The binder covers an exposed strand edge and a neighbouring hydrophobic patch on its target, a nucleotide-binding protein of the UspA family from Halobacteria. The starting design is a 75-residue minibinder. All structures and effects described here come from computation, not from experiment.

Target sequence: MDSILVLISDEEPNDQLLSAAVQYVSGSDTSVVVCRLVDEERYRSGIQQDARSGAEMNSVAELEESAKAEALSVSESAFPADVATTAIGIVGVGPDAVLDIADEYDCDHVFLAGRKRSPVGKALFGDLTQQVVLEFDGPVTIVTSDD

Starting binder: HPPVPIITIDRKKYGLSKKLLSLMMKSKLAPKAFEALQKEGEISEELQEEIVKELEEEEPEEAEEAKKEFEKLNN

Co-folded model of the target and the binder:
Amino acid sequence: MDSILVLISDEEPNDQLLSAAVQYVSGSDTSVVVCRLVDEERYRSGIQQDARSGAEMNSVAELEESAKAEALSVSESAFPADVATTAIGIVGVGPDAVLDIADEYDCDHVFLAGRKRSPVGKALFGDLTQQVVLEFDGPVTIVTSDD
Amino acid sequence: HPPVPIITIDRKKYGLSKKLLSLMMKSKLAPKAFEALQKEGEISEELQEEIVKELEEEEPEEAEEAKKEFEKLNN
Repeated sequence: MDSILVLISDEEPNDQLLSAAVQYVSGSDTSVVVCRLVDEERYRSGIQQDARSGAEMNSVAELEESAKAEALSVSESAFPADVATTAIGIVGVGPDAVLDIADEYDCDHVFLAGRKRSPVGKALFGDLTQQVVLEFDGPVTIVTSDD
Repeated sequence: HPPVPIITIDRKKYGLSKKLLSLMMKSKLAPKAFEALQKEGEISEELQEEIVKELEEEEPEEAEEAKKEFEKLNN
């Protein structure tokens, strides 16, 4: 009946995020939507670089299928077989893409990765994380990695 | 290594304006503030003052905004 959304980042696998989500759903009927979001701006930048080099461009559909495959691999690795999971890959602009998925799958809680602020004053939370926290109507759990 | 922080933020549950939440998230003390909300239901005036002081070191205009937003929250 209840569902959570777990947002997976390109930059690193986040074992601590996945462990927190597993702990959260343990012993309940809560299902998990594992979403791999590819930032549309990064995709567009990659297209421009590929065009300059003469390399073949991946379509949005190909990128979404690859992202879904990554999300599926992560969900199969991290969650016990008795936890209902759904794997999603999408090229989009956050936070709207994240909010749309949460609405579509009736997610009442979002899990995502945070980062520590560096000595040079980088923000404690990434732009997407901050935007989701501000706009999602419900709890957002942020799991910070040591690395 | 210290334990990995796990922070849960629910803006509407705690009556936080979007402006205040945005300003709090710029602070290194944000995790402590969110923990206080979760465990005690409020952010102490002392912690609010620490957050404002931290923001003032880099962005005095935002520090003043944060102070005003905390005053609204307290009332």

The binder's strand pairs with target V140, I142 and T144, while its first two helices cover target L124, F125, V133 and L134. Two binder lysines, K12 and K18, form salt bridges with target D137 and E135. Each step makes several swaps in the running best.

## Step 1: The strand and its loops

The variant with P5->Y, I7->L, D10->G and S27->E is predicted to bind far less strongly, and the starting design stays. Binder P5 and I7 originally pair with target T144 and I142, and D10 rests against target G138 and P139. The variant has no reliable pose, so the cause is uncertain, though leucine and glycine generally favor extended strands less than isoleucine does.

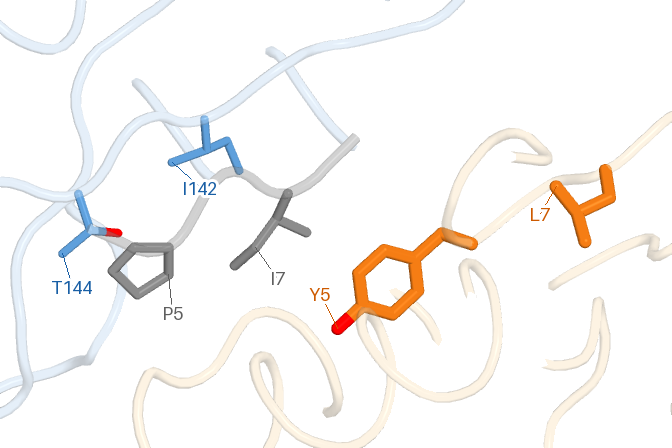
P5->Y and I7->L are laid onto the earlier pose beside target I142 and T144, with old side chains gray, new ones orange and target residues blue. Dashes in these pictures mark polar contacts in a single prediction; the text follows the consensus of the predictions, so the two can differ.

## Step 2: Two helices

K18->M, L21->K and A30->K bring a large predicted loss of affinity and are discarded. No dependable pose emerges. Methionine cannot keep the salt bridge from binder K18 to target E135, and the lysines put charges where L21 covers target V133 and L134 and A30 meets target F125. Burying those charges is plausibly costly.

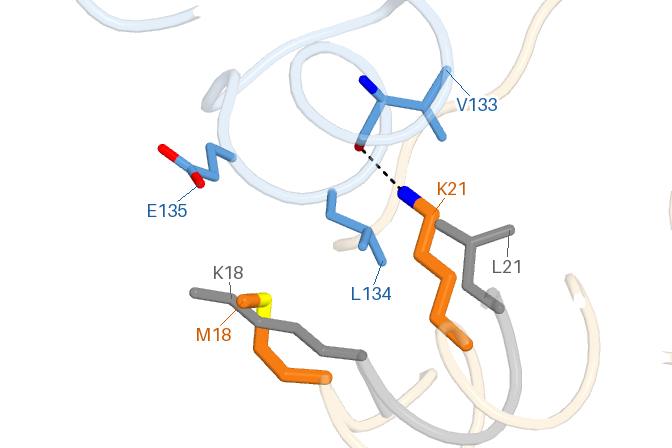
L21->K and K18->M are shown with target V133, L134 and E135.

## Step 3: Both ends of the strand

For P5->R with I9->V, the computed verdict is an improved binder, which becomes the running best. Both positions keep their backbone hydrogen bonds, to target T144 and V140, and the smaller valine still reaches target V133. Binder R11 gains a salt bridge with target D137. Replacing proline may ease strand pairing, but the two swaps cannot be credited separately.

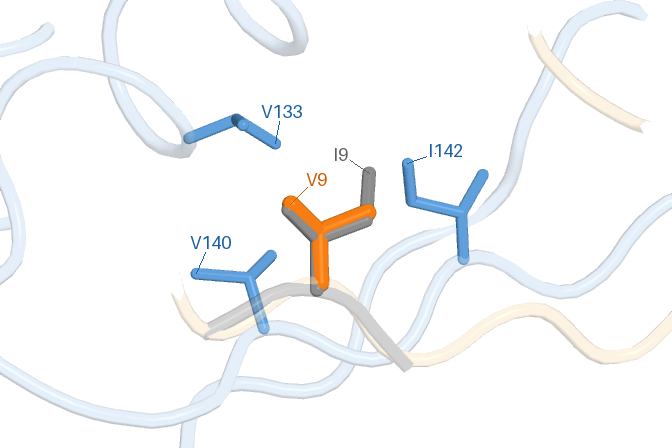
I9->V is shown with target V133, V140 and I142.

## Step 4: Positions 4 and 25

The V4->S and M25->D variant is predicted to bind worse and is dropped. Serine keeps the contact with target Q16. Binder M25 spans target F125, Q130 and V133, whereas aspartate touches F125, hydrogen-bonds to Q130 and leaves V133. The new bond apparently does not repay the loss of nonpolar cover.

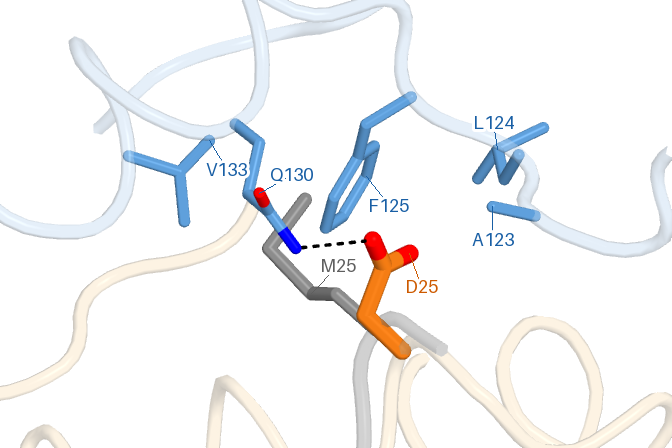
M25->D is shown with target F125, Q130 and V133.

## Step 5: Strand and patch rim

With R5->Q, T8->Y, K28->Y and A30->V, predicted affinity is about unchanged, so the running best stands. Binder Q5 adds hydrogen bonds to target K116 and T144. Y8 trades a hydrogen bond to target T141 for contact with target H109, Y28 reaches target P119 and L124, and V30 stays on target F125. Binder I6 and F34 lose nonpolar contacts, which may offset these gains.

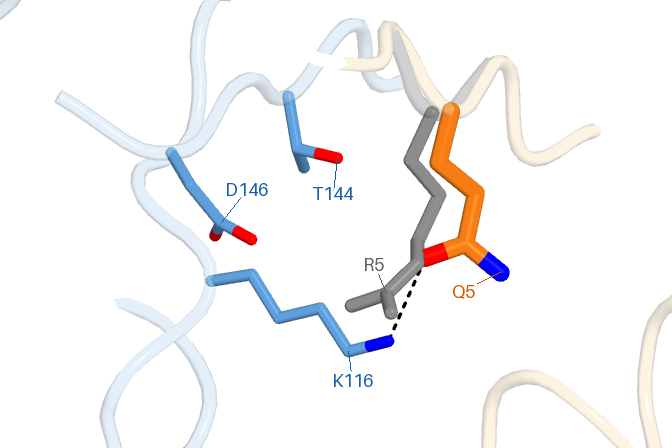
R5->Q is shown with target K116, T144 and D146.

## Step 6: Three conservative swaps

The V4->I, I7->V and E54->D variant is expected to bind about as strongly as the running best and is not adopted. Binder position 4 still meets target Q16, position 7 still pairs with target I142, and position 54 makes no lasting contact. Binder P2 and P31 gain contacts while R11 loses its salt bridge, perhaps an even exchange.

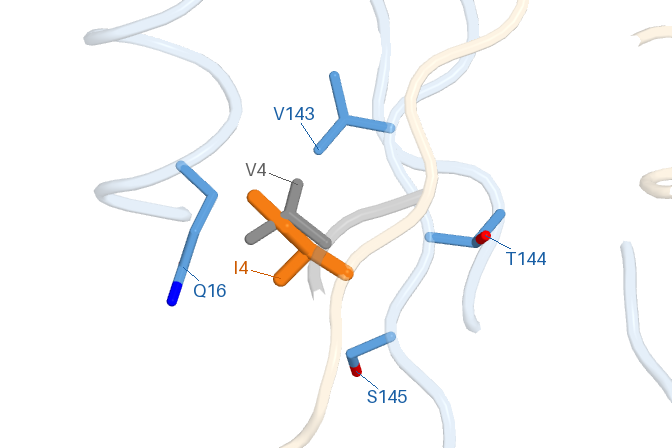
V4->I is shown with target Q16, V143, T144 and S145.

## Step 7: Tail, strand and helices

P2->E, I7->T, M25->L and F34->I give a large predicted affinity loss and are set aside. Binder E2 brings negative charge close to target D146. T7 keeps the strand pairing, but L25 no longer reaches target V133, and I34 loses the phenylalanine's contact with target F125. Repulsion and thinner hydrophobic cover could both contribute.

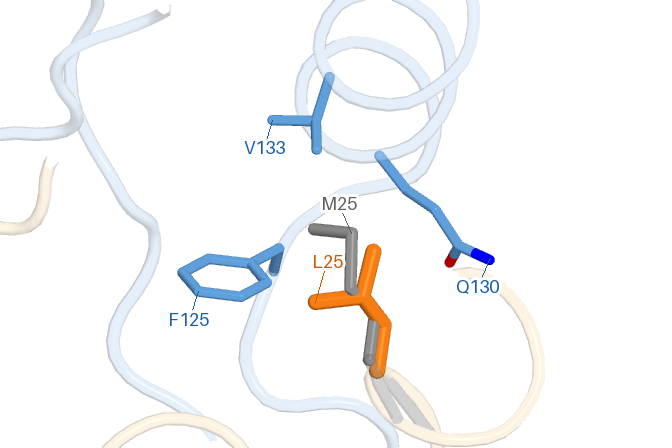
M25->L is shown with target F125, Q130 and V133.

## Step 8: Along the tail and strand

The modelled verdict on P2->K, V4->T, I7->L and V9->F is a badly impaired binder, and nothing carries forward. Binder K2 forms a salt bridge with target D147, T4 hydrogen-bonds to target Q16, and F9 extends from target V133 to F125 and I142. Yet binder F34 loses target F125. The new ring may crowd the patch, or L7 may suit the strand poorly despite keeping its pairing.

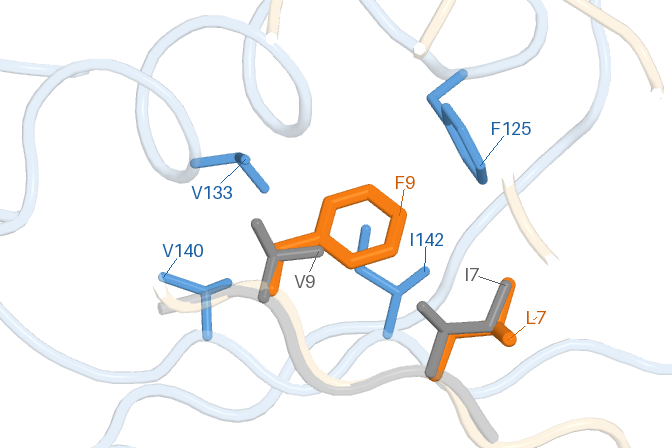
V9->F and I7->L are shown with target F125, V133, V140 and I142.

## Step 9: Four scattered positions

The V4->L, I6->Q, L21->K and E58->F variant is dropped, being predicted to bind far worse. Its placement on the target is unreliable. The swaps remove binder I6 from target V143, L21 from target V133 and L134, and the salt bridge from E58 to target K122. L21->K also appears in step 2, making it a suspect, though never tested alone.

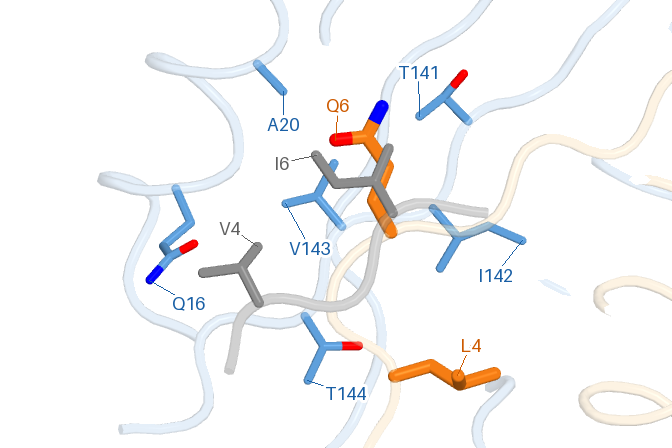
I6->Q and V4->L are shown with target Q16, A20 and the strand from T141 to T144.

## Step 10: Where the strand ends

For V9->A, D10->R and K12->R, the predicted outcome is a large loss of affinity, leaving the running best unchanged. Binder A9 keeps its contacts with target V133 and V140 but offers less nonpolar surface. R10 loses target G138, and R12 only grazes target D137, where lysine makes a salt bridge. Equal charge evidently need not preserve an ion pair.

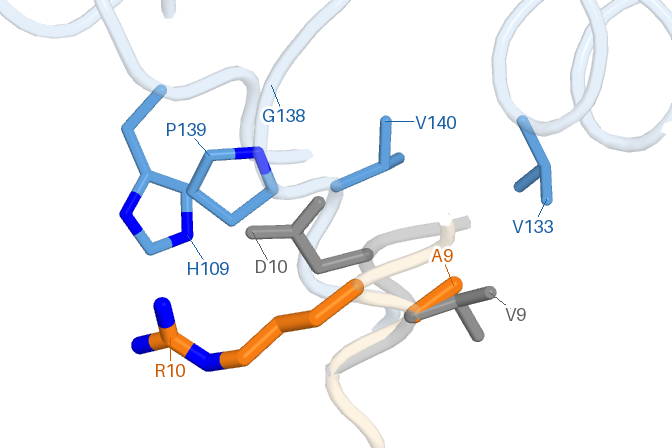
V9->A and D10->R are shown with target V133, G138, P139 and V140.

## Step 11: Positions 7, 11 and 31

The I7->V, R11->K and P31->L variant is predicted to bind more strongly and becomes the running best. Binder V7 adds side-chain contact with target I142, and L31 meets target F125 where proline meets L124. K11 gives up the salt bridge with target D137 but hydrogen-bonds to the backbones of target V133, L134 and F136, whereas arginine reaches only that of L134.

A lysine amino group suits the free carbonyls at a helix end. Since I7->V accompanies no gain in step 6, the other swaps may matter more.

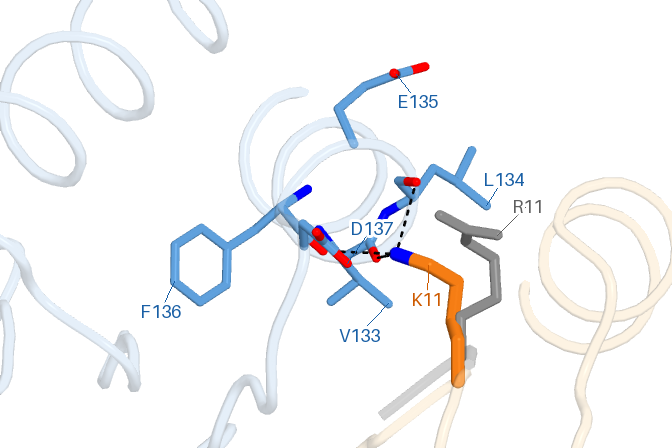
R11->K is shown with the target stretch from V133 to D137.

## Step 12: The tail and outlying positions

H1->S, V4->I, Q38->E and E59->D yield a predicted affinity gain, and all four carry forward. Only position 4 holds a steady contact, with isoleucine adding target P13 to Q16. Binder L31 also reaches target T144. The extra nonpolar contact is a plausible cause, but V4->I brings neither that contact nor a gain in step 6, so context may matter.

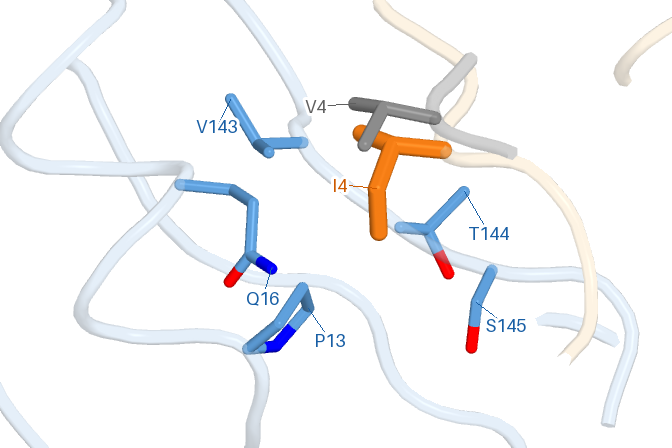
V4->I is shown with target P13, Q16, V143 and T144.

## Step 13: Positions 2, 7 and 9

For P2->S, V7->L and V9->I, the computed verdict is a weaker binder, which is not kept. Binder S2 hydrogen-bonds to the backbone of target D146 and D147, and I9 repeats valine's contacts. L7 remains paired with target I142 but loses side-chain contact, while binder L31 leaves target F125 and T144. Larger strand residues may disturb the neighbouring helix.

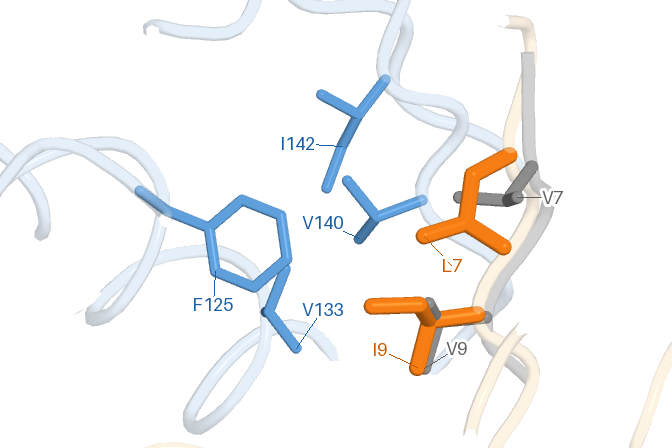
V9->I and V7->L are shown with target F125, V133, V140 and I142.

## Step 14: A loop and an aromatic ring

The D10->P and F34->L variant is expected to bind worse and is dropped. Binder L34 still meets target F125, but P10 scarcely reaches target P139. Next to it, binder K11 exchanges its hydrogen bonds to the backbone of target V133 and L134 for a salt bridge with D137. Proline may redirect the loop, pulling the lysine from a better position.

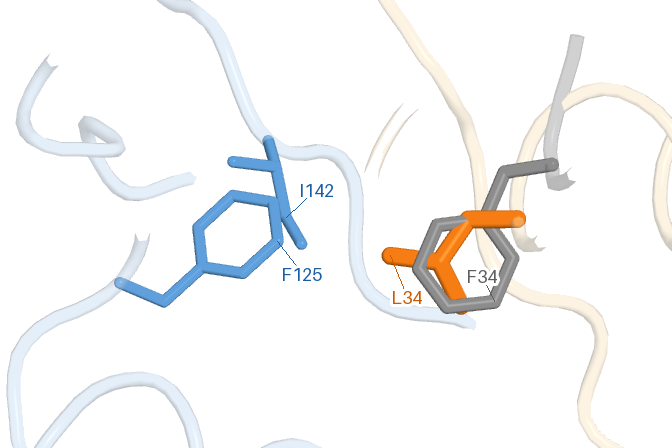
F34->L is shown with target F125 and I142.

## Step 15: The face of the first helix

With L21->Y and M25->Q, the prediction is a large loss of affinity, and the running best stays. Binder Y21 only brushes target L134 and no longer covers V133. Q25 gains a hydrogen bond to the backbone of target Q130 but leaves target F125, as does binder A30. Polar groups seem to be poor substitutes for close aliphatic contact here.

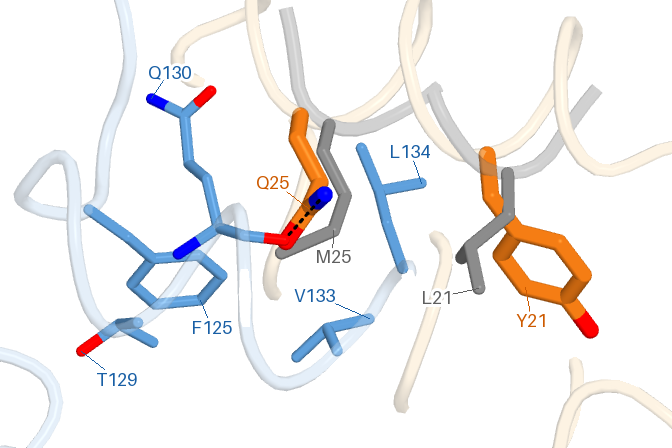
M25->Q and L21->Y are shown with target F125, Q130, V133 and L134.

## Step 16: A leucine and two acids

The V7->L, S27->E and E58->D variant is predicted to bind much less strongly and is set aside. Binder D58 gains a salt bridge with target K122, while E27, like serine, hardly engages the target. L7 again loses side-chain contact with target I142, and binder A30 and L31 lose target F125 and T144, respectively. These changes do not fully explain the size of the loss.

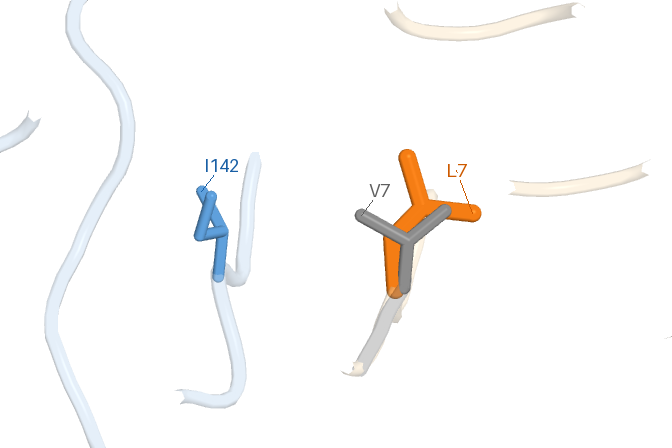
V7->L is shown with target I142.

## Step 17: Positions 4, 6 and 10

I4->K, I6->Y and D10->W lead to a predicted affinity loss and are discarded. Binder Y6 reaches target A20 and T141 as well as V143, but W10 touches only target P139, as aspartate does. K4 loses target P13, and binder V7 loses side-chain contact with target I142. The added bulk may shift the strand rather than tighten it.

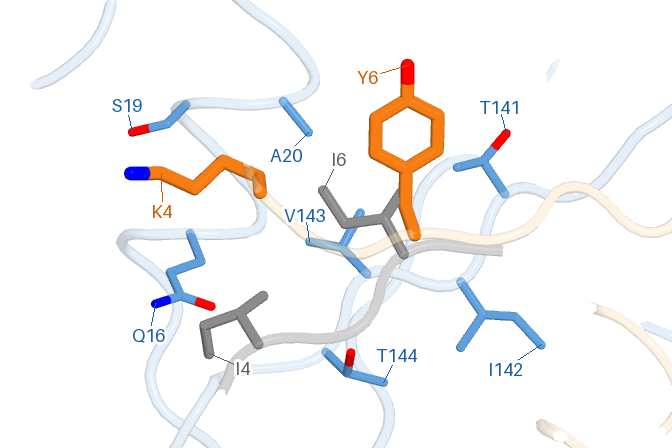
I6->Y and I4->K are shown with target Q16, A20, T141 and V143.

## Step 18: Tail and strand together

The modelled verdict on P3->K, I4->T, V7->L and V9->I is an impaired binder, so the running best stands. Binder K3 gains backbone pairing with target D146, T4 loses target P13, and I9 keeps valine's contacts. L7 now leans on target F125 instead of I142, while binder A30 loses F125. As in step 13, enlarging both valines seems to unsettle nearby contacts.

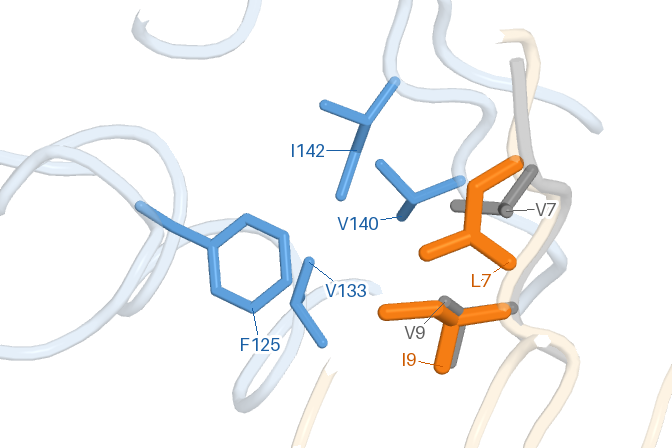
V9->I and V7->L are shown with target F125, V133, V140 and I142.

## The resulting design

The best design overall comes from step 12. It carries H1->S, V4->I, P5->R, I7->V, I9->V, R11->K, P31->L, Q38->E and E59->D. It is predicted to bind far better than the start, with a confidently modelled interface in which binder R5 also forms a salt bridge with target D146.

Final binder: SPPIRIVTVDKKKYGLSKKLLSLMMKSKLALKAFEALEKEGEISEELQEEIVKELEEEDPEEAEEAKKEFEKLNN

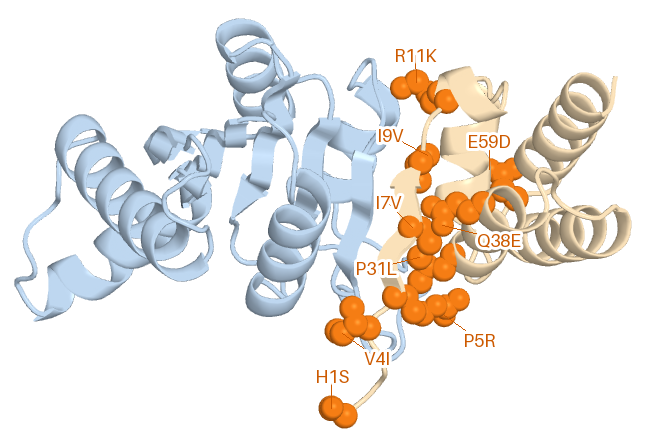
The final complex shows the target in pale blue, the binder in pale orange and side chains that differ from the start as orange spheres.

## What this target wants

The predictions favor a strand paired with target V140, I142 and T144, carrying compact, beta-branched side chains: valine at binder positions 7 and 9, isoleucine at 4 and 6, and threonine at 8. They also favor nonpolar cover of target F125, V133 and L134 by binder L21, M25, A30, L31 and F34.

Around that core, the favored design places binder K11 at the target's helix end and R5, K12 and K18 beside target acids. It keeps D10, since every variant replacing it is predicted to bind worse.

The predictions argue against leucine at binder position 7, alanine or phenylalanine at 9, charged or polar residues at 21 and 25, and an acid near the target's acidic tail. Because every swap comes with others, these preferences remain inferences. Across the steps, an extra hydrogen bond or salt bridge seldom appears to compensate for disturbing the hydrophobic core of the interface.